# Side-chain requirements of a minibinder against bacterial RNA pyrophosphohydrolase

The site on bacterial RNA pyrophosphohydrolase poses a problem of mixed chemistry. Aromatic and aliphatic side chains lie among arginines, lysines, carboxylates and exposed loop backbone, so a binder must cover nonpolar surface without leaving polar groups stripped of water and unpaired. All structures and outcomes described here are computed, and none has been confirmed by experiment.

Target sequence: MTPEKSYRPNVGIIVFNRKGEVLVGERVGVPDSWQFPQGGIDEGEDPQAAALRELYEEVGINNAVLAYVHPEWLYYDFPSTLKLSGKWANYCGQRQRWFAFYWDHPASDCKLDIHDREFRVVQFMAIDKTLDSIVRFKREVYQQVVKIFTPVIRDYIGKLP

Starting minibinder, 63 residues: MVEELRERLKELFGVQIFFPEDGQAVIVDADGVYESKPKNIEDFLERVLEDLEEVLEEEEEEQ

Predicted complex (target, then binder):
Amino acid sequence: MTPEKSYRPNVGIIVFNRKGEVLVGERVGVPDSWQFPQGGIDEGEDPQAAALRELYEEVGINNAVLAYVHPEWLYYDFPSTLKLSGKWANYCGQRQRWFAFYWDHPASDCKLDIHDREFRVVQFMAIDKTLDSIVRFKREVYQQVVKIFTPVIRDYIGKLP
Amino acid sequence: MVEELRERLKELFGVQIFFPEDGQAVIVDADGVYESKPKNIEDFLERVLEDLEEVLEEEEEEQ
Repeated sequence: MTPEKSYRPNVGIIVFNRKGEVLVGERVGVPDSWQFPQGGIDEGEDPQAAALRELYEEVGINNAVLAYVHPEWLYYDFPSTLKLSGKWANYCGQRQRWFAFYWDHPASDCKLDIHDREFRVVQFMAIDKTLDSIVRFKREVYQQVVKIFTPVIRDYIGKLP
Repeated sequence: MVEELRERLKELFGVQIFFPEDGQAVIVDADGVYESKPKNIEDFLERVLEDLEEVLEEEEEEQ
């Protein structure tokens, strides 16, 4: 009898600049896969603490301004046809808390080698362009993220001096 | 050659790669589950291997 599967708790991070562009990176070992910074929430760890930790570990940012915390979990399923093994065998997908940070610096200021290198290269791009790299199981959640965060970013930037 | 490359990636880097549909690759490692859009499966696997080997070599040179 197989135990019922669950969603792995995770954080997703929107880093946006004064132009309203968002930071994405190409994952090491996953050619042509551009994604937002993200990572698992450790047992007992507060989601916001996890977001700050992952932001620093993945892209070396420790001086961004927290702009918005989305209050709900967003979910995505792994493809049901996959036979995942190891620690992944007990998960059917991930549930994510999403955070937006304002950081008006060039992408070249990021430090990608603070921890084990996750991104080979990073760049800022228009938020709606991030959907071009997603095929199936993450597309729906990224569509939600783009819908939620587009006005959040616009409103924040409109209040800047 | 595809199965040989997949086994090498698993053995050398702990990376599992699945191709559940045409134009979809799913990559699983210790840190997460990721997706890509390969045009050619063998070329994709070779690019994954080269990418991981390049990063490993860069880390060793920084020592």

In the starting model, three binder strands and their loops meet target residues including Arg27, Leu82, Trp88 and Phe137, while the binder's second helix runs along the target loop from Val28 to Asp32. Each round applies mutations to the baseline, the best binder so far, and is compared with it. Mutations are carried forward only when they improve on that baseline.

(1) Our model estimates that Q16K, G23I and R47M together diminish binding. In the baseline, binder Gln16 hydrogen-bonds to target Ser85, and helical Arg47 pairs with target Asp32, a salt bridge that methionine cannot form. The variant has no reliable placement, so this explanation remains an inference.

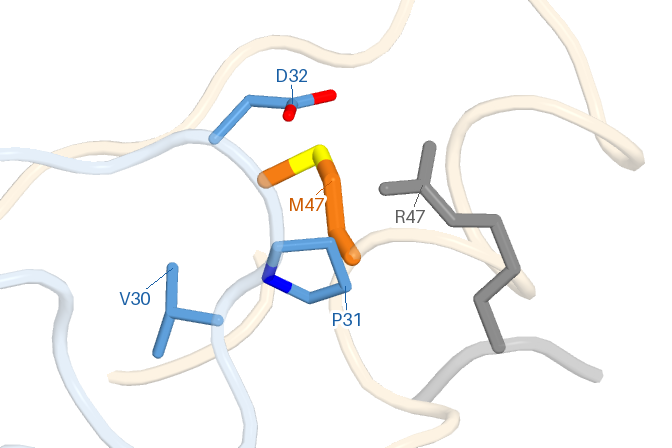
R47M overlaid on the baseline pose, with the old side chain gray, the new one orange, and target Val30, Pro31 and Asp32 blue. Dashes in these pictures mark polar contacts in a single prediction; the text goes by what most predictions agree on, which may be fewer bonds.

(2) When E35M, S36I and K37W are introduced, the predicted complex is about as tight as before. These positions, in and just after the third strand, give up hydrogen bonds to the target backbone. Instead, Met35 meets target Tyr76 and Pro79, Ile36 target Val30, and Trp37 target Arg136 and Phe137. New packing may offset the lost polar contacts.

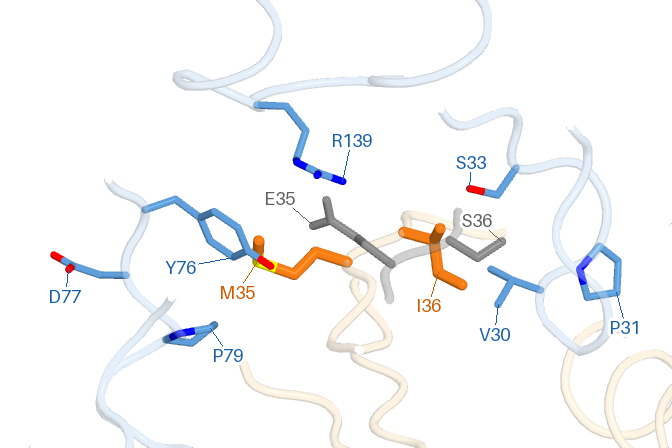
E35M and S36I near target Val30, Pro31, Tyr76 and Pro79.

(3) The computed effect of E21W with G32F is unfavorable for binding. Tryptophan removes the charge that pairs binder Glu21 with target Arg136, while phenylalanine adds bulk where the third strand grazes target Trp88. Either could be responsible, as the model finds no convincing arrangement.

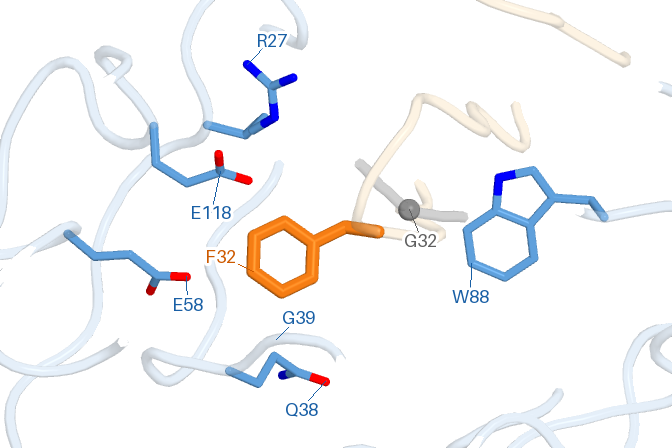
G32F among target Arg27, Gln38, Trp88 and Glu118.

(4) With F18E, A30E and D51M, predicted binding is essentially unchanged from the baseline. Binder residue 18 still touches target Leu82, and residue 30 keeps its backbone bond to target Lys87. Helical Met51 trades a hydrogen bond to target Gly29 for wider packing against that loop and target Arg120, apparently without net benefit.

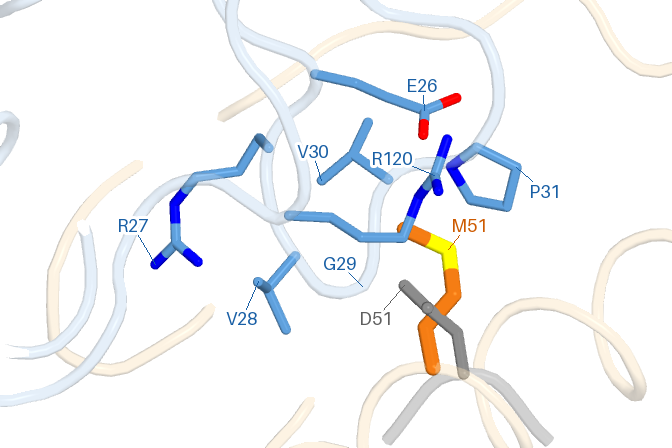
D51M beside target Val28, Gly29, Val30, Pro31 and Arg120.

(5) For this binder, Q16N, Y34F and K37S are predicted to be roughly neutral. Binder Phe34 loses the tyrosine's hydrogen bond to target Arg27 but still rests against target Arg27, Val30 and Gln35, suggesting that the ring matters more than its hydroxyl. The binder's shorter Asn16 and Ser37 make no lasting contact, at little apparent cost.

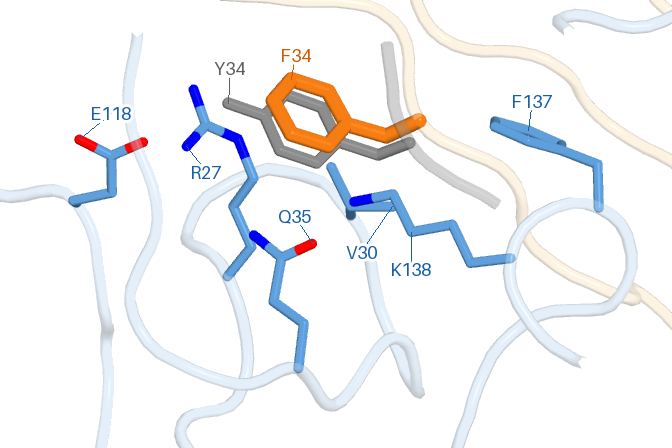
Y34F with target Arg27, Val30 and Gln35.

(6) The V26L, D29G, E35R variant is modelled as an impaired binder, with no dependable pose. Glycine removes binder Asp29's salt bridge to target Arg27, arginine brings positive charge near target Arg136 and Lys138, and leucine enlarges a side chain already touching target Leu82 and Phe137. Their contributions cannot be separated.

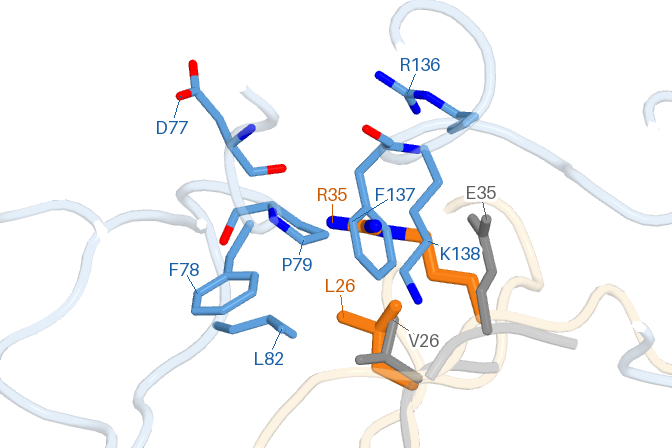
E35R and V26L overlaid on the baseline pose, near target Leu82, Arg136, Phe137 and Lys138.

(7) Our model estimates that E21Y, D29M and D51Q boost binding greatly. Binder Tyr21 and Met29 replace salt bridges with packing against the same target residues, Arg136 and Arg27 respectively. Met29 also reaches target Gly29 and retains the backbone bond to target Trp88. On the helix, Gln51 keeps the hydrogen bond to target Gly29 and adds contact with target Arg120. Neutral side chains may cover these surfaces at a lower desolvation cost than carboxylates, although no single mutation can take the credit. All three enter the baseline.

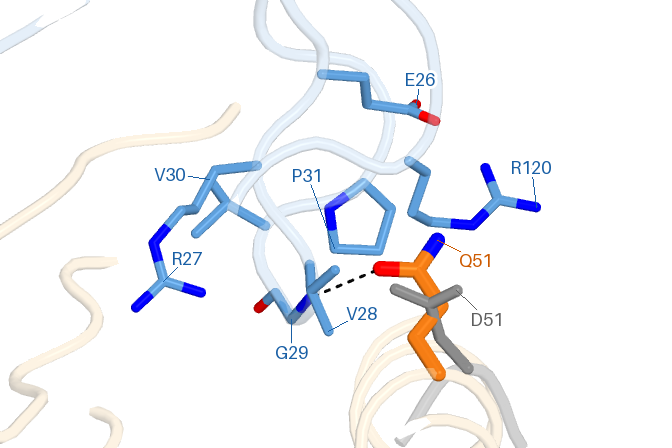
D51Q beside target Glu26, Gly29 and Arg120.

(8) When P20K, A30L and Y34K are introduced, the complex is predicted to be far weaker, and its geometry becomes uncertain. Lysine at binder position 34 replaces a packed ring with a positive charge beside target Arg27. Repulsion is plausible, though the two loop mutations may also contribute.

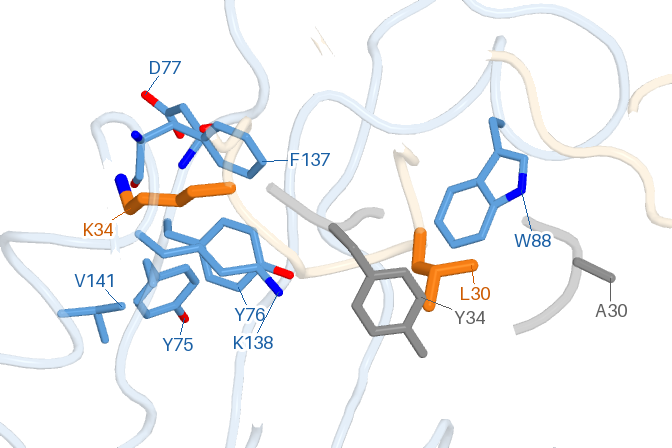
Y34K and A30L overlaid on the baseline pose, with target Tyr76, Trp88, Phe137 and Lys138.

(9) The computed effect of E35G, V48L and L52E is strongly unfavorable for binding. Binder Gly35 keeps its backbone bond to target Ser33 but loses the contacts along target Val135 to Phe137. On the helix, Leu48 no longer touches target Pro31, and Glu52 leaves target Gly29. Both strand and helix appear to loosen.

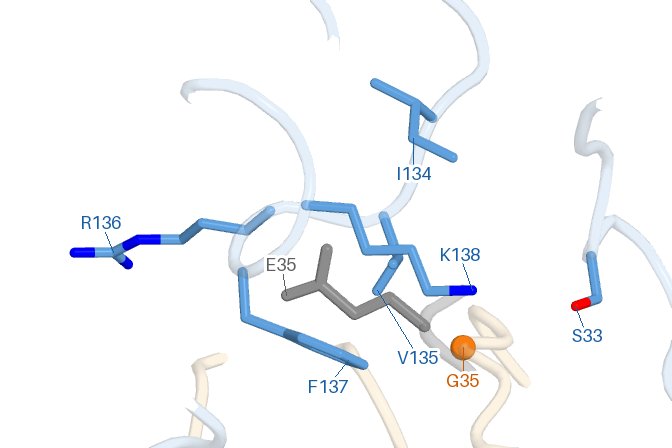
E35G with target Ser33, Val135, Arg136 and Phe137.

(10) V28F with G32Q is a predicted regression from the baseline. Binder Phe28 extends its packing beyond target Trp88 to Phe78, Leu82 and Leu84, and binder Gln32 reaches target Gln38. However, binder Met29 loses its backbone bond to target Trp88, and binder Asp31 its salt bridge to target Arg27. The added bulk may displace the turn between the second and third strands.

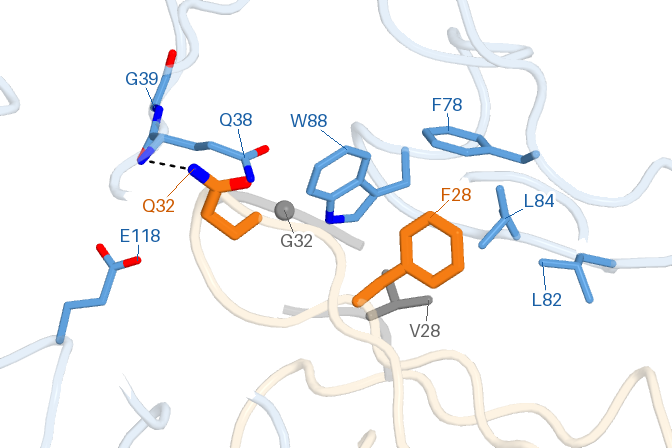
V28F and G32Q among target Gln38, Phe78, Leu82, Leu84 and Trp88.

(11) For this binder, V48A with E62R is predicted to help binding. The smaller Ala48 still fits against target Gly29 and Pro31. Near the helix end, Arg62 forms a salt bridge with target Asp113, and binder Glu58 gains one with target Arg117. Better charge matching, a closer fit, or both may explain the gain. The pair is carried forward.

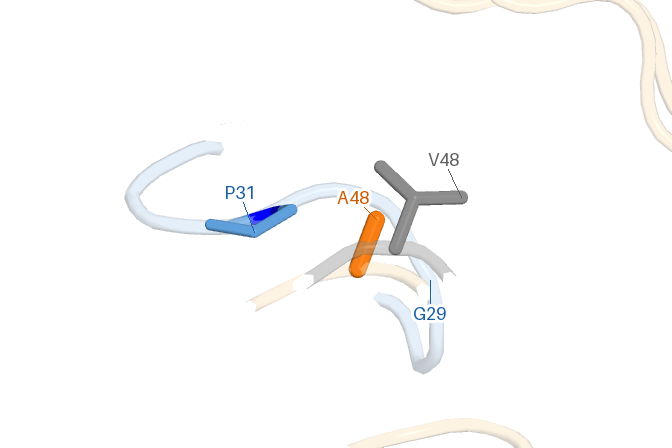
V48A facing target Gly29 and Pro31.

(12) The G32F, F44Y variant is modelled as a severely impaired binder. Helical Tyr44 adds a hydrogen bond to the backbone of target Pro31, and binder Phe32 touches target Gln38. Yet the bonds from binder Met29 and Asp31 disappear as in round 10, which points to crowding at position 32 without isolating it.

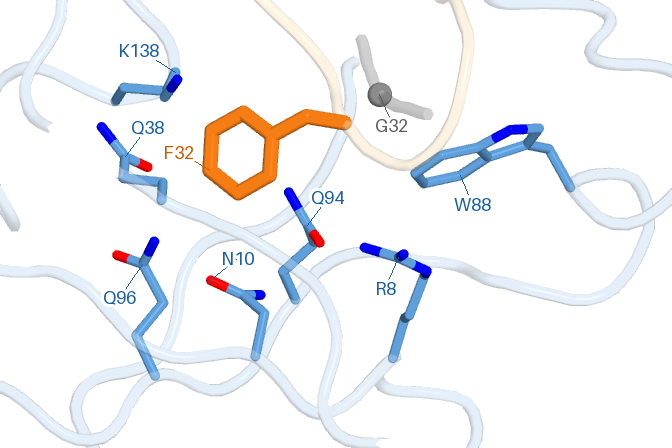
G32F near target Arg8, Gln38 and Trp88.

(13) Our model estimates that A30E, S36A and E59K boost binding. Helical Lys59 pairs with target Asp116, where glutamate had no stable partner. Binder Ala36 gives up a hydrogen bond to target Pro31, while binder Phe44 gains contact with target Val30. Binder Glu30 preserves the backbone bond to target Lys87. The new salt bridge is a plausible contributor, and all three mutations join the baseline.

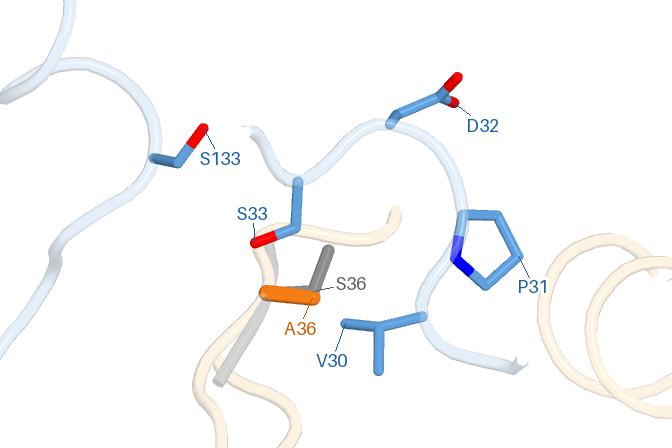
S36A near target Val30, Pro31, Ser33 and Ser133.

(14) When P20H, E30V and E35V are introduced, the predicted complex is far weaker and has no well-defined pose. Valine cannot reproduce the side-chain hydrogen bonds from binder Glu35 to the backbone of target Val135 to Phe137. Round 2 tolerates a similar loss, however, so valine's branched shape or the altered loops facing target Leu82 and Lys87 may matter.

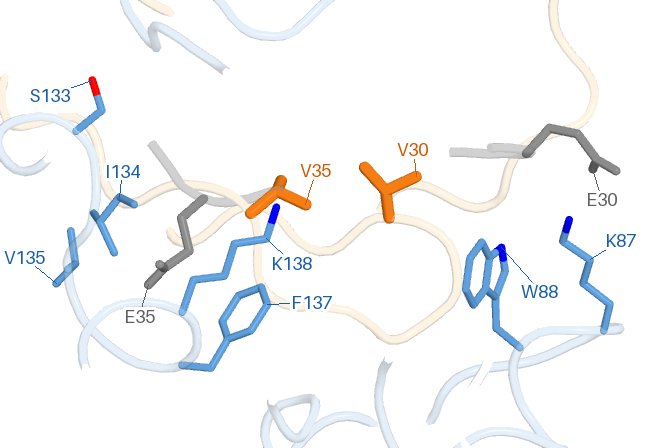
E35V and E30V overlaid on the baseline pose, near target Lys87, Trp88, Val135 and Phe137.

(15) The computed effect of V26A, E30D and F44Q is strongly unfavorable for binding. Alanine shortens the strand side chain covering target Leu82 and Phe137, and glutamine replaces the helical ring lying on target Val30 and Pro31. Lost nonpolar contact is a reasonable inference, but the variant cannot be placed well enough to check it.

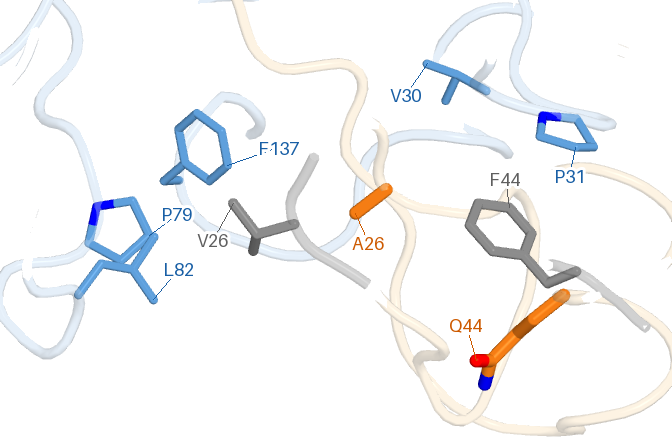
V26A and F44Q overlaid on the baseline pose, with target Val30, Pro31, Leu82 and Phe137.

(16) Y34D, V55H and R62L give a predicted regression from the baseline. Binder Asp34 forms salt bridges with target Arg27 and Lys138, and helical His55 hydrogen-bonds to target Asp116. Replacing binder Arg62 removes what is now only a glancing contact with target Asp113. Elsewhere, binder Val28 leaves target Trp88, and binder Val33 loses its backbone bond to target Lys138. The new polar contacts seem not to repay the disturbed fit.

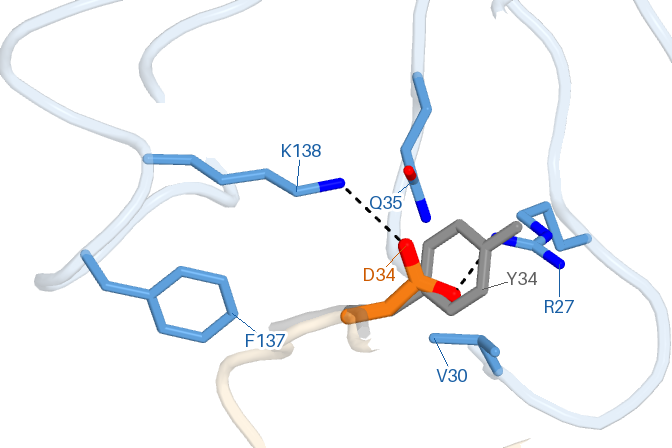
Y34D among target Arg27, Val30, Gln35 and Lys138.

(17) For this binder, E35P with V55A is predicted to be about neutral. Binder Pro35 lacks the carboxylate but still lies against target Val135 and Phe137, with backbone bonds to target Ser33 and Gln35. This retained packing may distinguish it from glycine. Helical Ala55 only brushes target Val28, and neither mutation is kept.

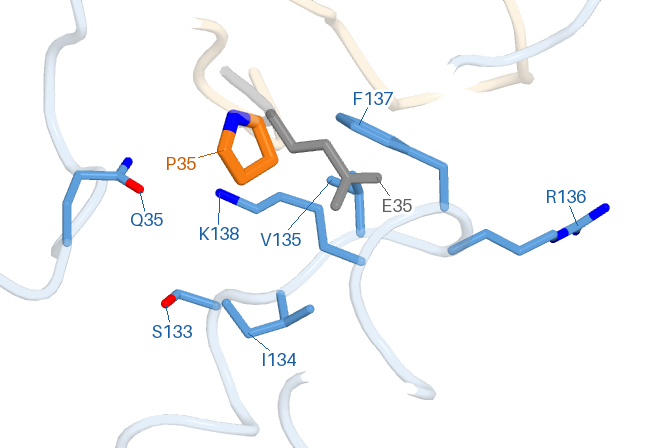
E35P with target Gln35, Val135, Phe137 and Lys138.

(18) The V28P, Q51D, K59F variant is modelled as a greatly impaired binder with no trustworthy placement. Proline may distort the strand facing target Trp88, and phenylalanine cannot pair with target Asp116. In this baseline, binder Gln51 also hydrogen-bonds to target Glu26, which an aspartate would be expected to repel.

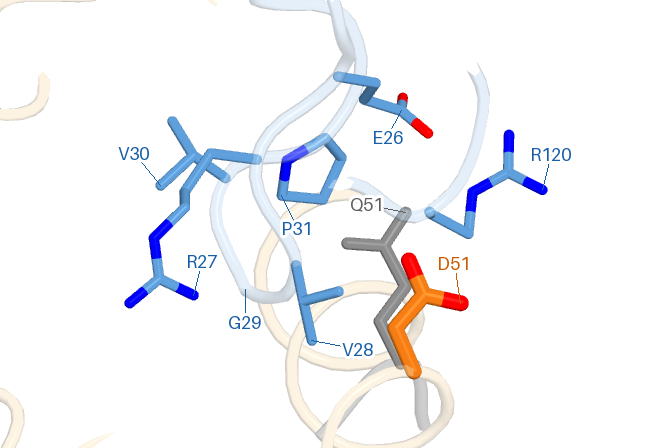
Q51D overlaid on the baseline pose, beside target Glu26, Gly29 and Arg120.

(19) Our model estimates that V33Q, Y34H and Q51M diminish binding sharply. Binder Gln33 puts a polar amide where valine meets target Phe78, Trp88 and Phe137, His34 offers a smaller ring, and Met51 cannot keep the hydrogen bonds to target Glu26 and Gly29. With the pose unresolved, each is only a candidate cause.

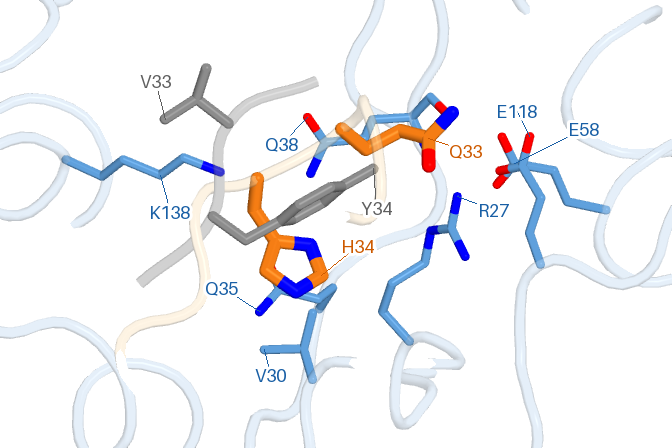
Y34H and V33Q overlaid on the baseline pose, near target Arg27, Val30, Gln35 and Lys138.

The best design overall is the baseline established in round 13. It carries E21Y, D29M, A30E, S36A, V48A, D51Q, E59K and E62R, has a confidently modelled interface, and is predicted to bind far better than the starting design.

Final sequence: MVEELRERLKELFGVQIFFPYDGQAVIVMEDGVYEAKPKNIEDFLERALEQLEEVLEEKEERQ

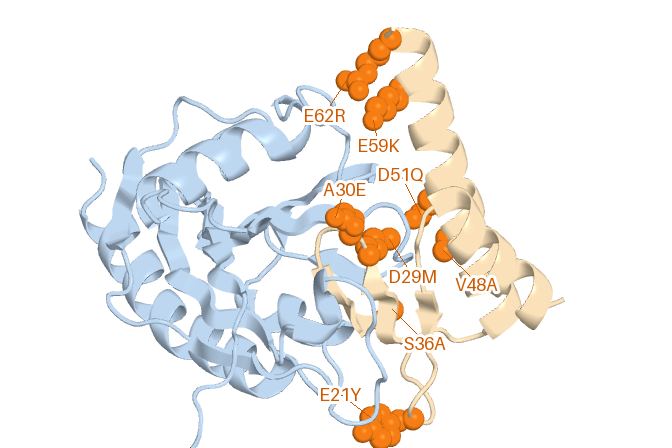
The final complex, with the target pale blue, the binder pale orange, and side chains that differ from the start shown as orange spheres.

Because every round combines mutations, the preferences of individual positions are inferred. The predictions favor a nonpolar strand surface of moderate size: binder Val26, Val28 and Val33 against the patch formed by target Phe78, Leu82, Trp88 and Phe137. Beside it, binder position 34 suits tyrosine or phenylalanine, whereas variants carrying lysine, aspartate or histidine fare worse. Binder Glu35 engages the target backbone, but its charge appears dispensable, since variants with proline or methionine hold level, although those with glycine, valine or arginine do not.

Around this center, the predictions favor neutral side chains that pack against target arginines, as binder Tyr21, Met29 and Gln51 do. Along the helix, they favor aromatic Phe44, small Ala48 and nonpolar Leu52 against target Val28 to Pro31. Complementary charges follow, with binder Glu58 and Lys59 facing target Arg117 and Asp116.

The predictions disfavor combinations that strip away this nonpolar packing or restore an acid at binder position 51. They also favor keeping binder Gly32, as every variant that enlarges it loses ground. Additional contacts, whether aromatic packing or salt bridges, appear not to compensate when the binder loses its fit against target Trp88 and Arg27.